Tuning a nanobody against a Nitrosopumilus output domain-containing protein

The target is a Nitrosopumilus output domain-containing protein from Thermoprotei.

Target sequence, possibly a single domain: MSRSASLVKRKLEVIYEKFINLQGADFERVLQFHMSLRNIKNVKEVFVKEPLKFKEAFIDIFGEAAWYIMLDVLKNICRKAGIEEKMLEELFGLNRNEKEGDILQNI

Starting nanobody, numbered sequentially along the chain: QVQLQESGGGLVQAGGSLRLSCAASGSISSINIMGWYRQAPGKQRELLASIPRFGNPEYADSVKDRFTISRDNAKNTVYLQINSLKPEDTAVYYCNSLVFVSHRGLLSYWGQGTQVTVSS

Predicted structure:
């Protein structure tokens, strides 16, 4: 694993832990229960190592609207922790026309 | 704000059945997933079954052959059919609702619980 990939992994671990602290252990149990039925044995591991797989499973469980609410919370965690939000958009991809349009239009 | 009210608990002989109900009220349009948990004396609360707003219900392995969760979205009510009851099923049964709220994230609401007591 390259140094850059190792740094990204550590940042995602911090983000995940802060997210679960905000949401509570009961949420993580419900999440793990549903993820197990989708062959995800360790939710934190998939979030960190396979963020797109995590996103796809999350949307399958809770719906796309819930994903964008979660993403907003994750971005706020990044802001408070001094982690660049752009990293989340790159790792989780964009699946709304508004965000794709913003990327294409500018910068 | 969401309020949850469980009902349908009681005393039942081993081998019997009960149907538990959980009626949701308040700001219910945002409810994403509802579930049933139980807590026996001296034990941790355990997840039994969940039903997402979209998708199929899911079950803990320990109960999947005896318990059935269903949802009536028009009534904002979730049911748990509990069959072939054993003394070890004796517990307080809790309904839970998970709601994703913009700028707040995930909110979790619990009912006050309904007692199920299974006699041998």
């Amino acid at each position: 694993m390259s140094r850059s990939a190792s740094l990204v992994k550590r940042k995602l671990e911090v983000i995940y832990e802060k997210f679960i602290n905000l949401q509570g252990a009961d949420f993580e149990r419900v999440l793990q229960f549903h993820m197990s039925l989708r062959n995800i044995k360790n939710v934190k591991e998939v979030f960190v190592k396979e963020p797109l797989k995590f996103k796809e499973a999350f949307i399958d469980i809770f719906g796309e609207a819930a994903w964008y609410i979660m993403l907003d919370v994750l971005k706020n965690i990044c802001r408070k922790a001094g982690i660049e939000e752009k990293m989340l958009e790159e790792l989780f991809g964009l699946n709304r026309n508004e965000k794709e349009g913003d990327i294409l239009q500018n910068i | 704000q969401v309020q949850l009210q469980e009902s349908g608990g009681g005393l039942v002989q081993a081998g019997g059945s009960l149907r538990l109900s959980c009626a949701a009220s308040g700001s219910i349009s945002s409810i994403n997933i509802m579930g049933w948990y139980r807590q026996a004396p001296g034990k941790q609360r355990e997840l039994l079954a969940s039903i997402p707003r979209f998708g199929n219900p899911e079950y803990a392995d320990s109960v999947k052959d005896r318990f059935t969760i269903s949802r009536d979205n028009a009534k904002n009510t979730v049911y748990l059919q509990i069959n072939s009851l054993k003394p070890e099923d004796t517990a307080v049964y809790y309904c839970n609702s998970l709601v994703f709220v913009s700028h707040r994230g995930l909110l979790s609401y619990w009912g006050q619980g309904t007692q199920v007591t299974v006699s041998s």

The structures and binding changes described here are all computed predictions, with nothing measured.

1. For the S50Y, H103K, L106H candidate, predicted binding strength shrinks relative to the starting design. Binder Y50 rests against target H34, but K103 drops the hydrogen bond to target D72, and H106 gives up leucine's packing against target F27 and its backbone hydrogen bond to target Q23. The pose shifts, and binder N32 loses its hold on target F62. The lost CDR3 contacts probably outweigh anything tyrosine adds.

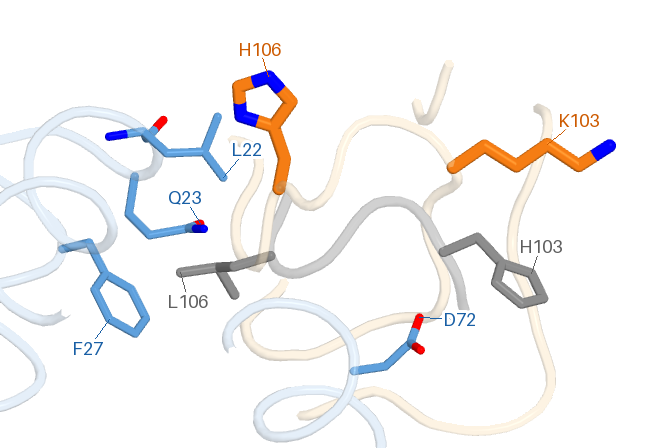
L106H and H103K beside target L22, Q23, F27 and D72, with old side chains gray, new ones orange and target residues blue. In every panel, a dashed line is a polar contact in that particular model; only those that persist from model to model count as bonds in the text.

2. Compared with the current lead, still the starting design, the binder carrying S50N shows essentially no change in predicted affinity. Serine at this CDR2 position grazes target H34, and asparagine only brushes target V30 and H34. A small, neutral replacement seems tolerated, but it is not kept.

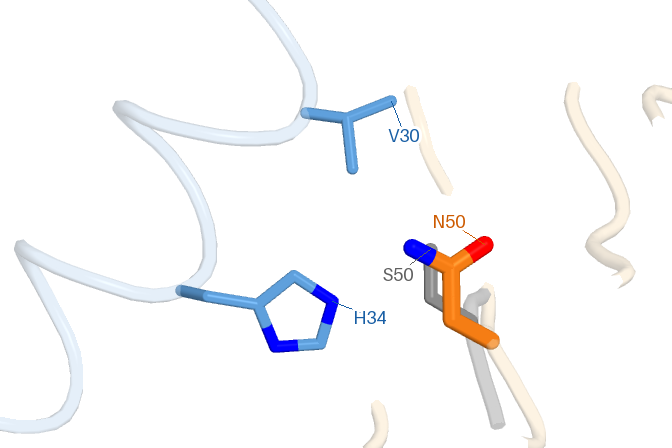
S50N beside target V30 and H34.

3. With S50D, F54L and G105A in place, the binder is predicted to underperform the current lead badly. No reliable pose emerges, so there are no new contacts to read. In the lead, binder F54 has no stable partner and G105 sits lightly against target Q23, I69 and V73. Crowding there or the new charge near target H34 could be responsible.

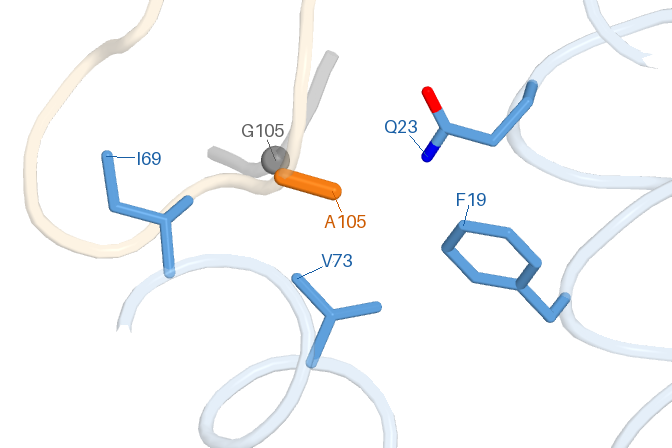
G105A with target F19, Q23, I69 and V73.

4. For the N32F, S50D candidate, modelled binding strength falls sharply. Again the binder cannot be placed with confidence. Its N32, in CDR1, normally hydrogen bonds to the backbone of target F62, which a phenylalanine side chain cannot do, though S50D may share the blame.

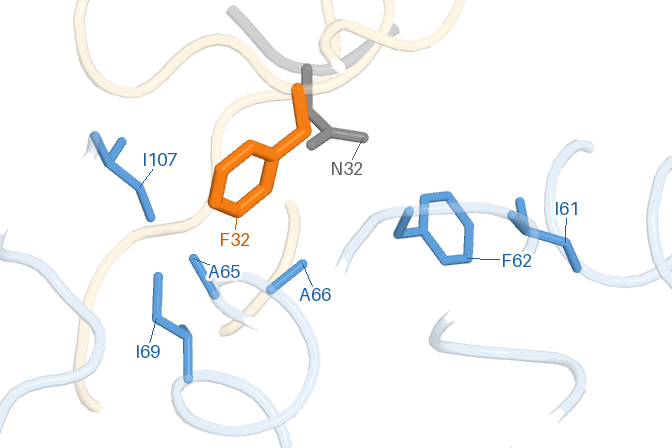
N32F with target I61, F62, A65, A66, I69 and I107.

5. Against the current lead, the binder carrying N32S and V101T shows a loss of predicted affinity. Binder S32 only grazes target F62, where asparagine both packed and hydrogen bonded, while position 101 skims target I69 either way. Serine being too short is the likelier explanation.

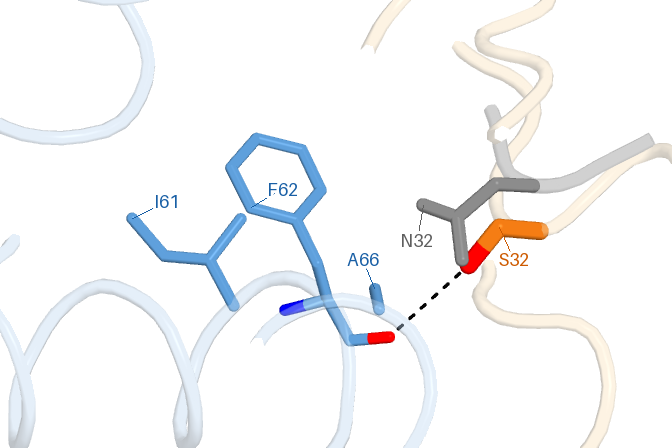
N32S near target I61, F62 and A66.

6. With E58L and Y59D in place, the binder roughly matches the current lead in predicted binding. Position 58 in CDR2 trades a salt bridge with target R38 for packing against target F33, H34 and L37. Binder D59 brushes target F33, binder A60 settles against that same ring, and binder S50 gains a hydrogen bond to target H34. The exchange looks about even, and neither mutation is kept.

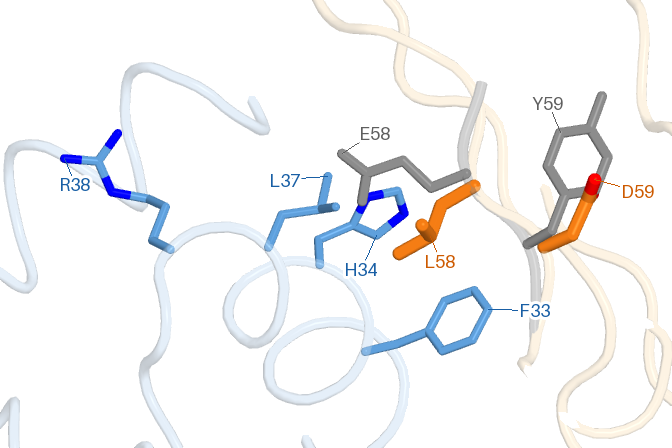
E58L and Y59D with target F33, H34, L37 and R38.

7. For the S50R, E58Y candidate, computed binding strength drops steeply. There is no trustworthy pose to explain it. Arginine may be too large for the space beside target H34, and tyrosine cannot preserve the salt bridge to target R38.

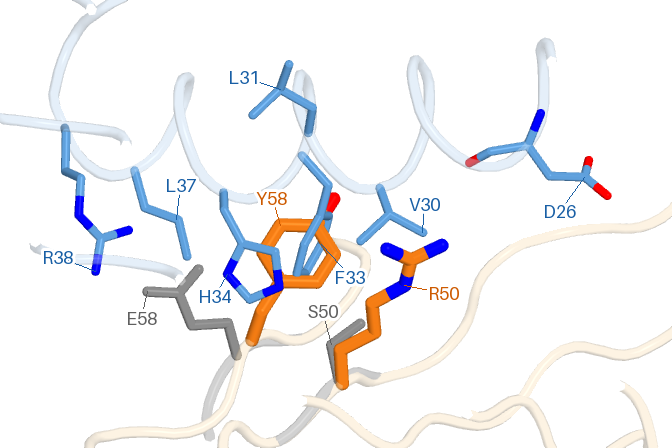
E58Y and S50R laid onto the earlier design's pose, with target D26, V30, L31, F33, H34, L37 and R38.

8. Compared with the current lead, the binder carrying I33T, E58I and S108T shows a large gain in predicted affinity. Binder I58 leans on target L37 in place of the salt bridge, and T108 picks up light contact with target D26 and V30. Binder T33 actually touches target H34 and F62 less than isoleucine did. These modest changes do not fully explain the gain, and no single mutation can be credited. All three carry forward in the new lead.

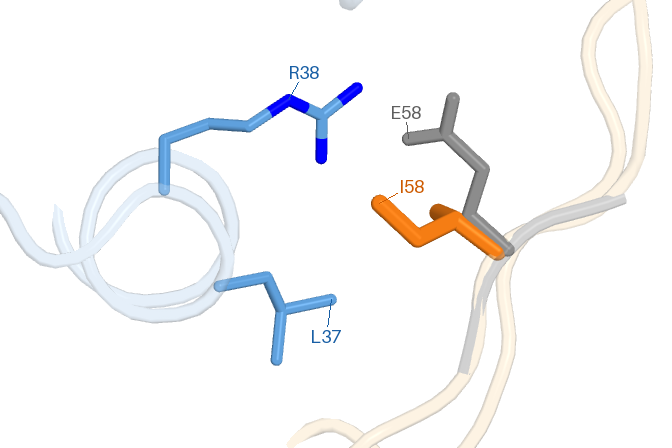
E58I with target L37 and R38, the old binder laid onto the new pose.

9. With S50R, P52F and F100R in place, the binder is expected to fall far short of the current lead. It has no dependable pose. In the lead, binder F100 lies on a hydrophobic patch of target F58, F62, A66, I69 and M70, plausibly a poor home for arginine's charge. Extra bulk at binder positions 50 and 52, near target H34 and I61 respectively, may also hurt.

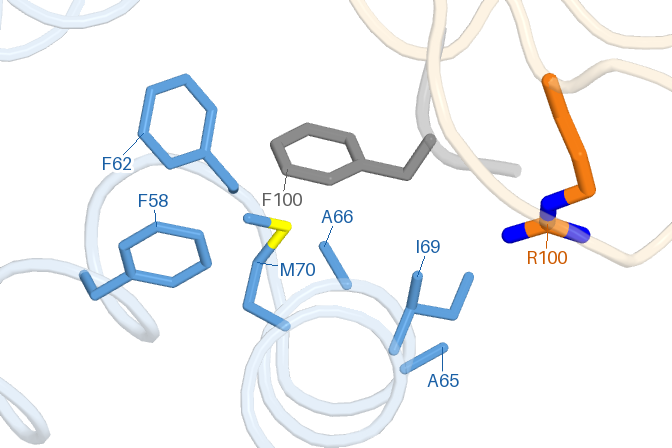
F100R laid onto the earlier design's pose, with target F58, F62, A65, A66, I69 and M70.

10. For S50D alone, predicted binding strength shrinks. Aspartate hydrogen bonds to and packs against target H34, which serine only grazed, and binder T33 and L98 gain packing with target F62 and F27 respectively. However, binder H103 loses its hydrogen bond to target D72. That loss, or the cost of partly burying a charge, may outweigh the added contacts.

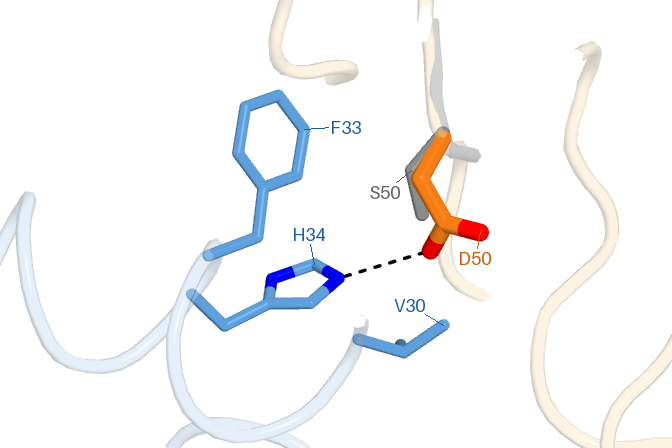
S50D with target V30, F33 and H34, the old binder laid onto the new pose.

11. Relative to the current lead, the binder carrying L106F shows a gain in predicted affinity. Leucine packed against target F27, whereas the ring reaches target F19, F27, F58, A66, I69 and M70 and keeps the backbone hydrogen bond to Q23. Binder L98 and T108 gain packing, while N32 loses its hydrogen bond, I58 leaves target L37 and F100 leaves target F58. Filling this hydrophobic pocket appears worth the rearrangement, and L106F joins the lead.

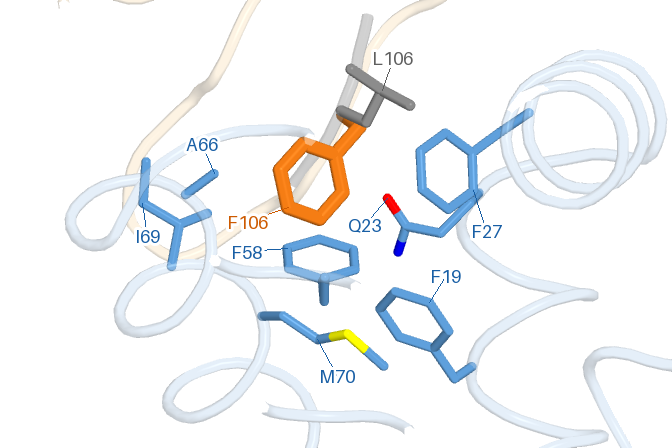
L106F among target F19, Q23, F27, F58, A66, I69 and M70.

12. With I58Y and T108M in place, the binder is predicted to trail the current lead by a wide margin. Binder position 58 moves from target I61 to L37, R38 and D60, hydrogen bonding to the last, and position 108 extends from target D26 to F27 and V30 as well. Meanwhile binder S50 loses packing with target H34, and F106 with target I69. The larger side chains may be disturbing the fit of their neighbours.

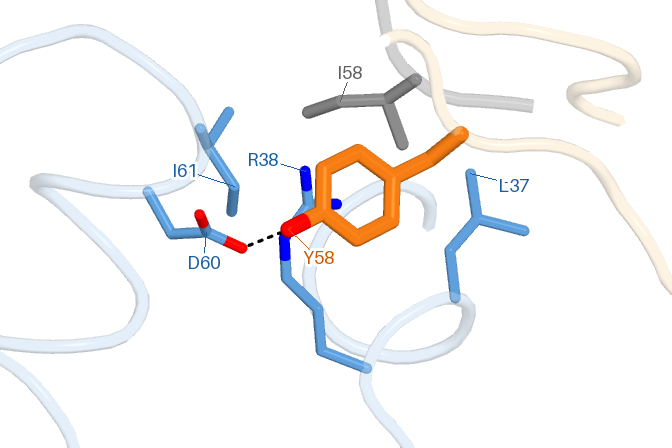
I58Y with target L37, R38, D60 and I61.

13. For the T33F, S102L candidate, modelled binding strength grows. Where threonine only skimmed target F62, binder F33 lies against target H34, I61 and F62. Binder L102 reaches target Y68 and L104, whereas serine had no stable partner. Either added hydrophobic contact could drive the gain, and both mutations enter the lead.

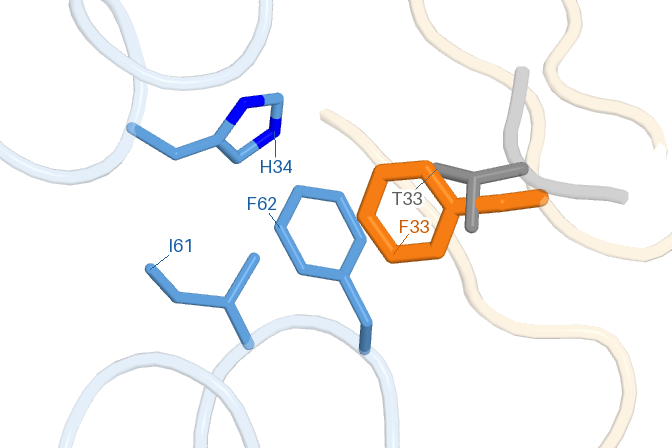
T33F against target H34, I61 and F62.

14. Compared with the current lead, the binder carrying H103R, G105Y and F106L shows a severe loss of predicted affinity. No convincing pose is found. The mutations replace the histidine that hydrogen bonds to target D72, add bulk near target Q23, I69 and V73, and undo the helpful ring at binder position 106. Any of these could contribute.

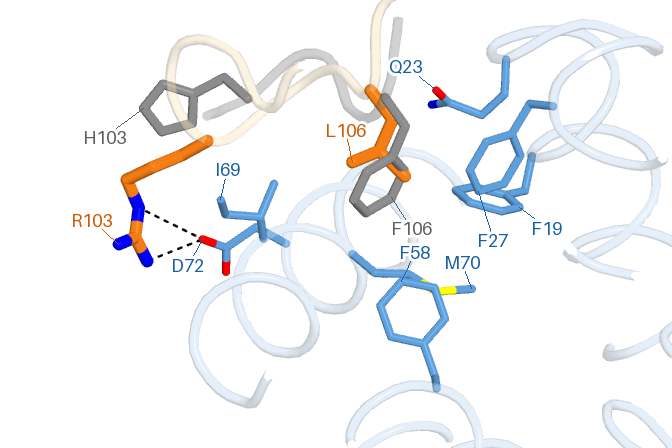
F106L and H103R with target F19, Q23, F27, F58, I69, M70 and D72.

15. With F33N and F100M in place, the binder is expected to underperform the current lead heavily. Binder N33 keeps target F62 but loses H34 and I61, while M100 retains target A66 and I69 and adds A65. Binder S50 and I58 also lose their packing against target H34 and I61 respectively. Uncovering that patch seems the likelier cause, despite a restored hydrogen bond from binder N32 and extra packing by L102.

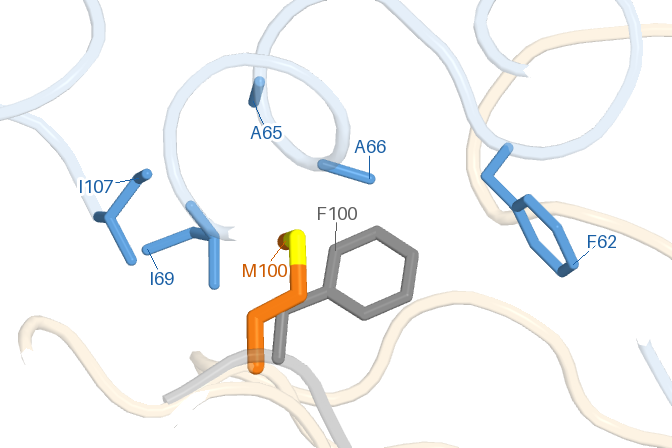
F100M with target F62, A65, A66, I69 and I107.

16. For the F33D, F54W candidate, predicted binding strength falls a long way. Binder D33 holds only target F62, and W54 loses the contact phenylalanine had with target N106. Binder R104 loses its backbone hydrogen bond to target Q23 and F106 leaves target A66, and new packing by binder I31 and F100 does not appear to compensate. This again suggests that the ring at binder position 33 matters, without isolating it.

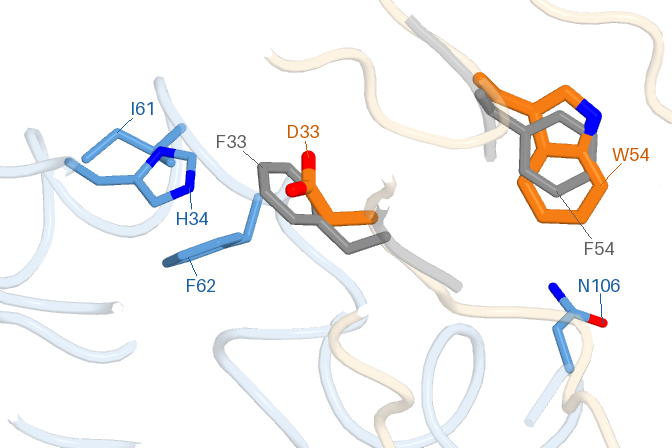
F33D and F54W with target H34, I61, F62 and N106.

The best design overall is candidate 13, which carries I33F, E58I, S102L, L106F and S108T relative to the start and is predicted to bind far better.

Final sequence: QVQLQESGGGLVQAGGSLRLSCAASGSISSINFMGWYRQAPGKQRELLASIPRFGNPIYADSVKDRFTISRDNAKNTVYLQINSLKPEDTAVYYCNSLVFVLHRGFLTYWGQGTQVTVSS

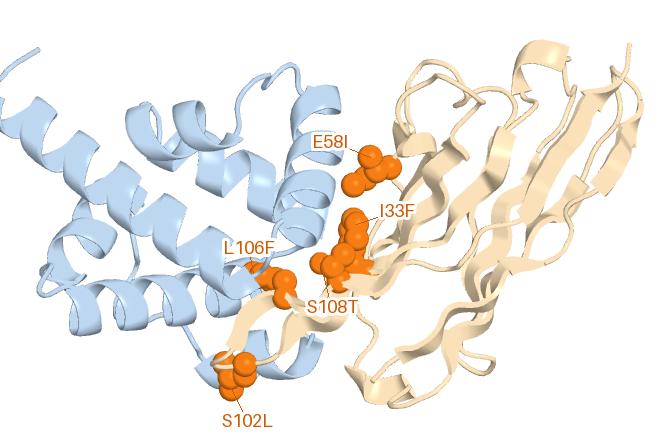
The final complex, with the target pale blue, the binder pale orange and side chains that differ from the start as orange spheres.

The predictions favor hydrophobic coverage of the target's helices, largely through CDR3. The clearest case is phenylalanine at binder position 106, in the pocket around target F19, F27 and M70, with binder L98 and F100 covering nearby surface. An aromatic ring at binder 33, leucine at 102, isoleucine at 58 and threonine at 108 are also favored, though only as parts of combined changes. Framework residues Y37, R45 and L47 cover target F33.

The favored polar anchors are binder H103 to target D72 and the backbone hydrogen bonds from binder 104 and 106 to target Q23. Binder position 50 does best small and neutral, and aspartate there is disfavored even though it adds a hydrogen bond. On the weaker evidence of combined mutations, the predictions also argue against arginine at binder 50 or 100, tyrosine at 58, asparagine or aspartate at 33, and replacing N32, H103 or G105.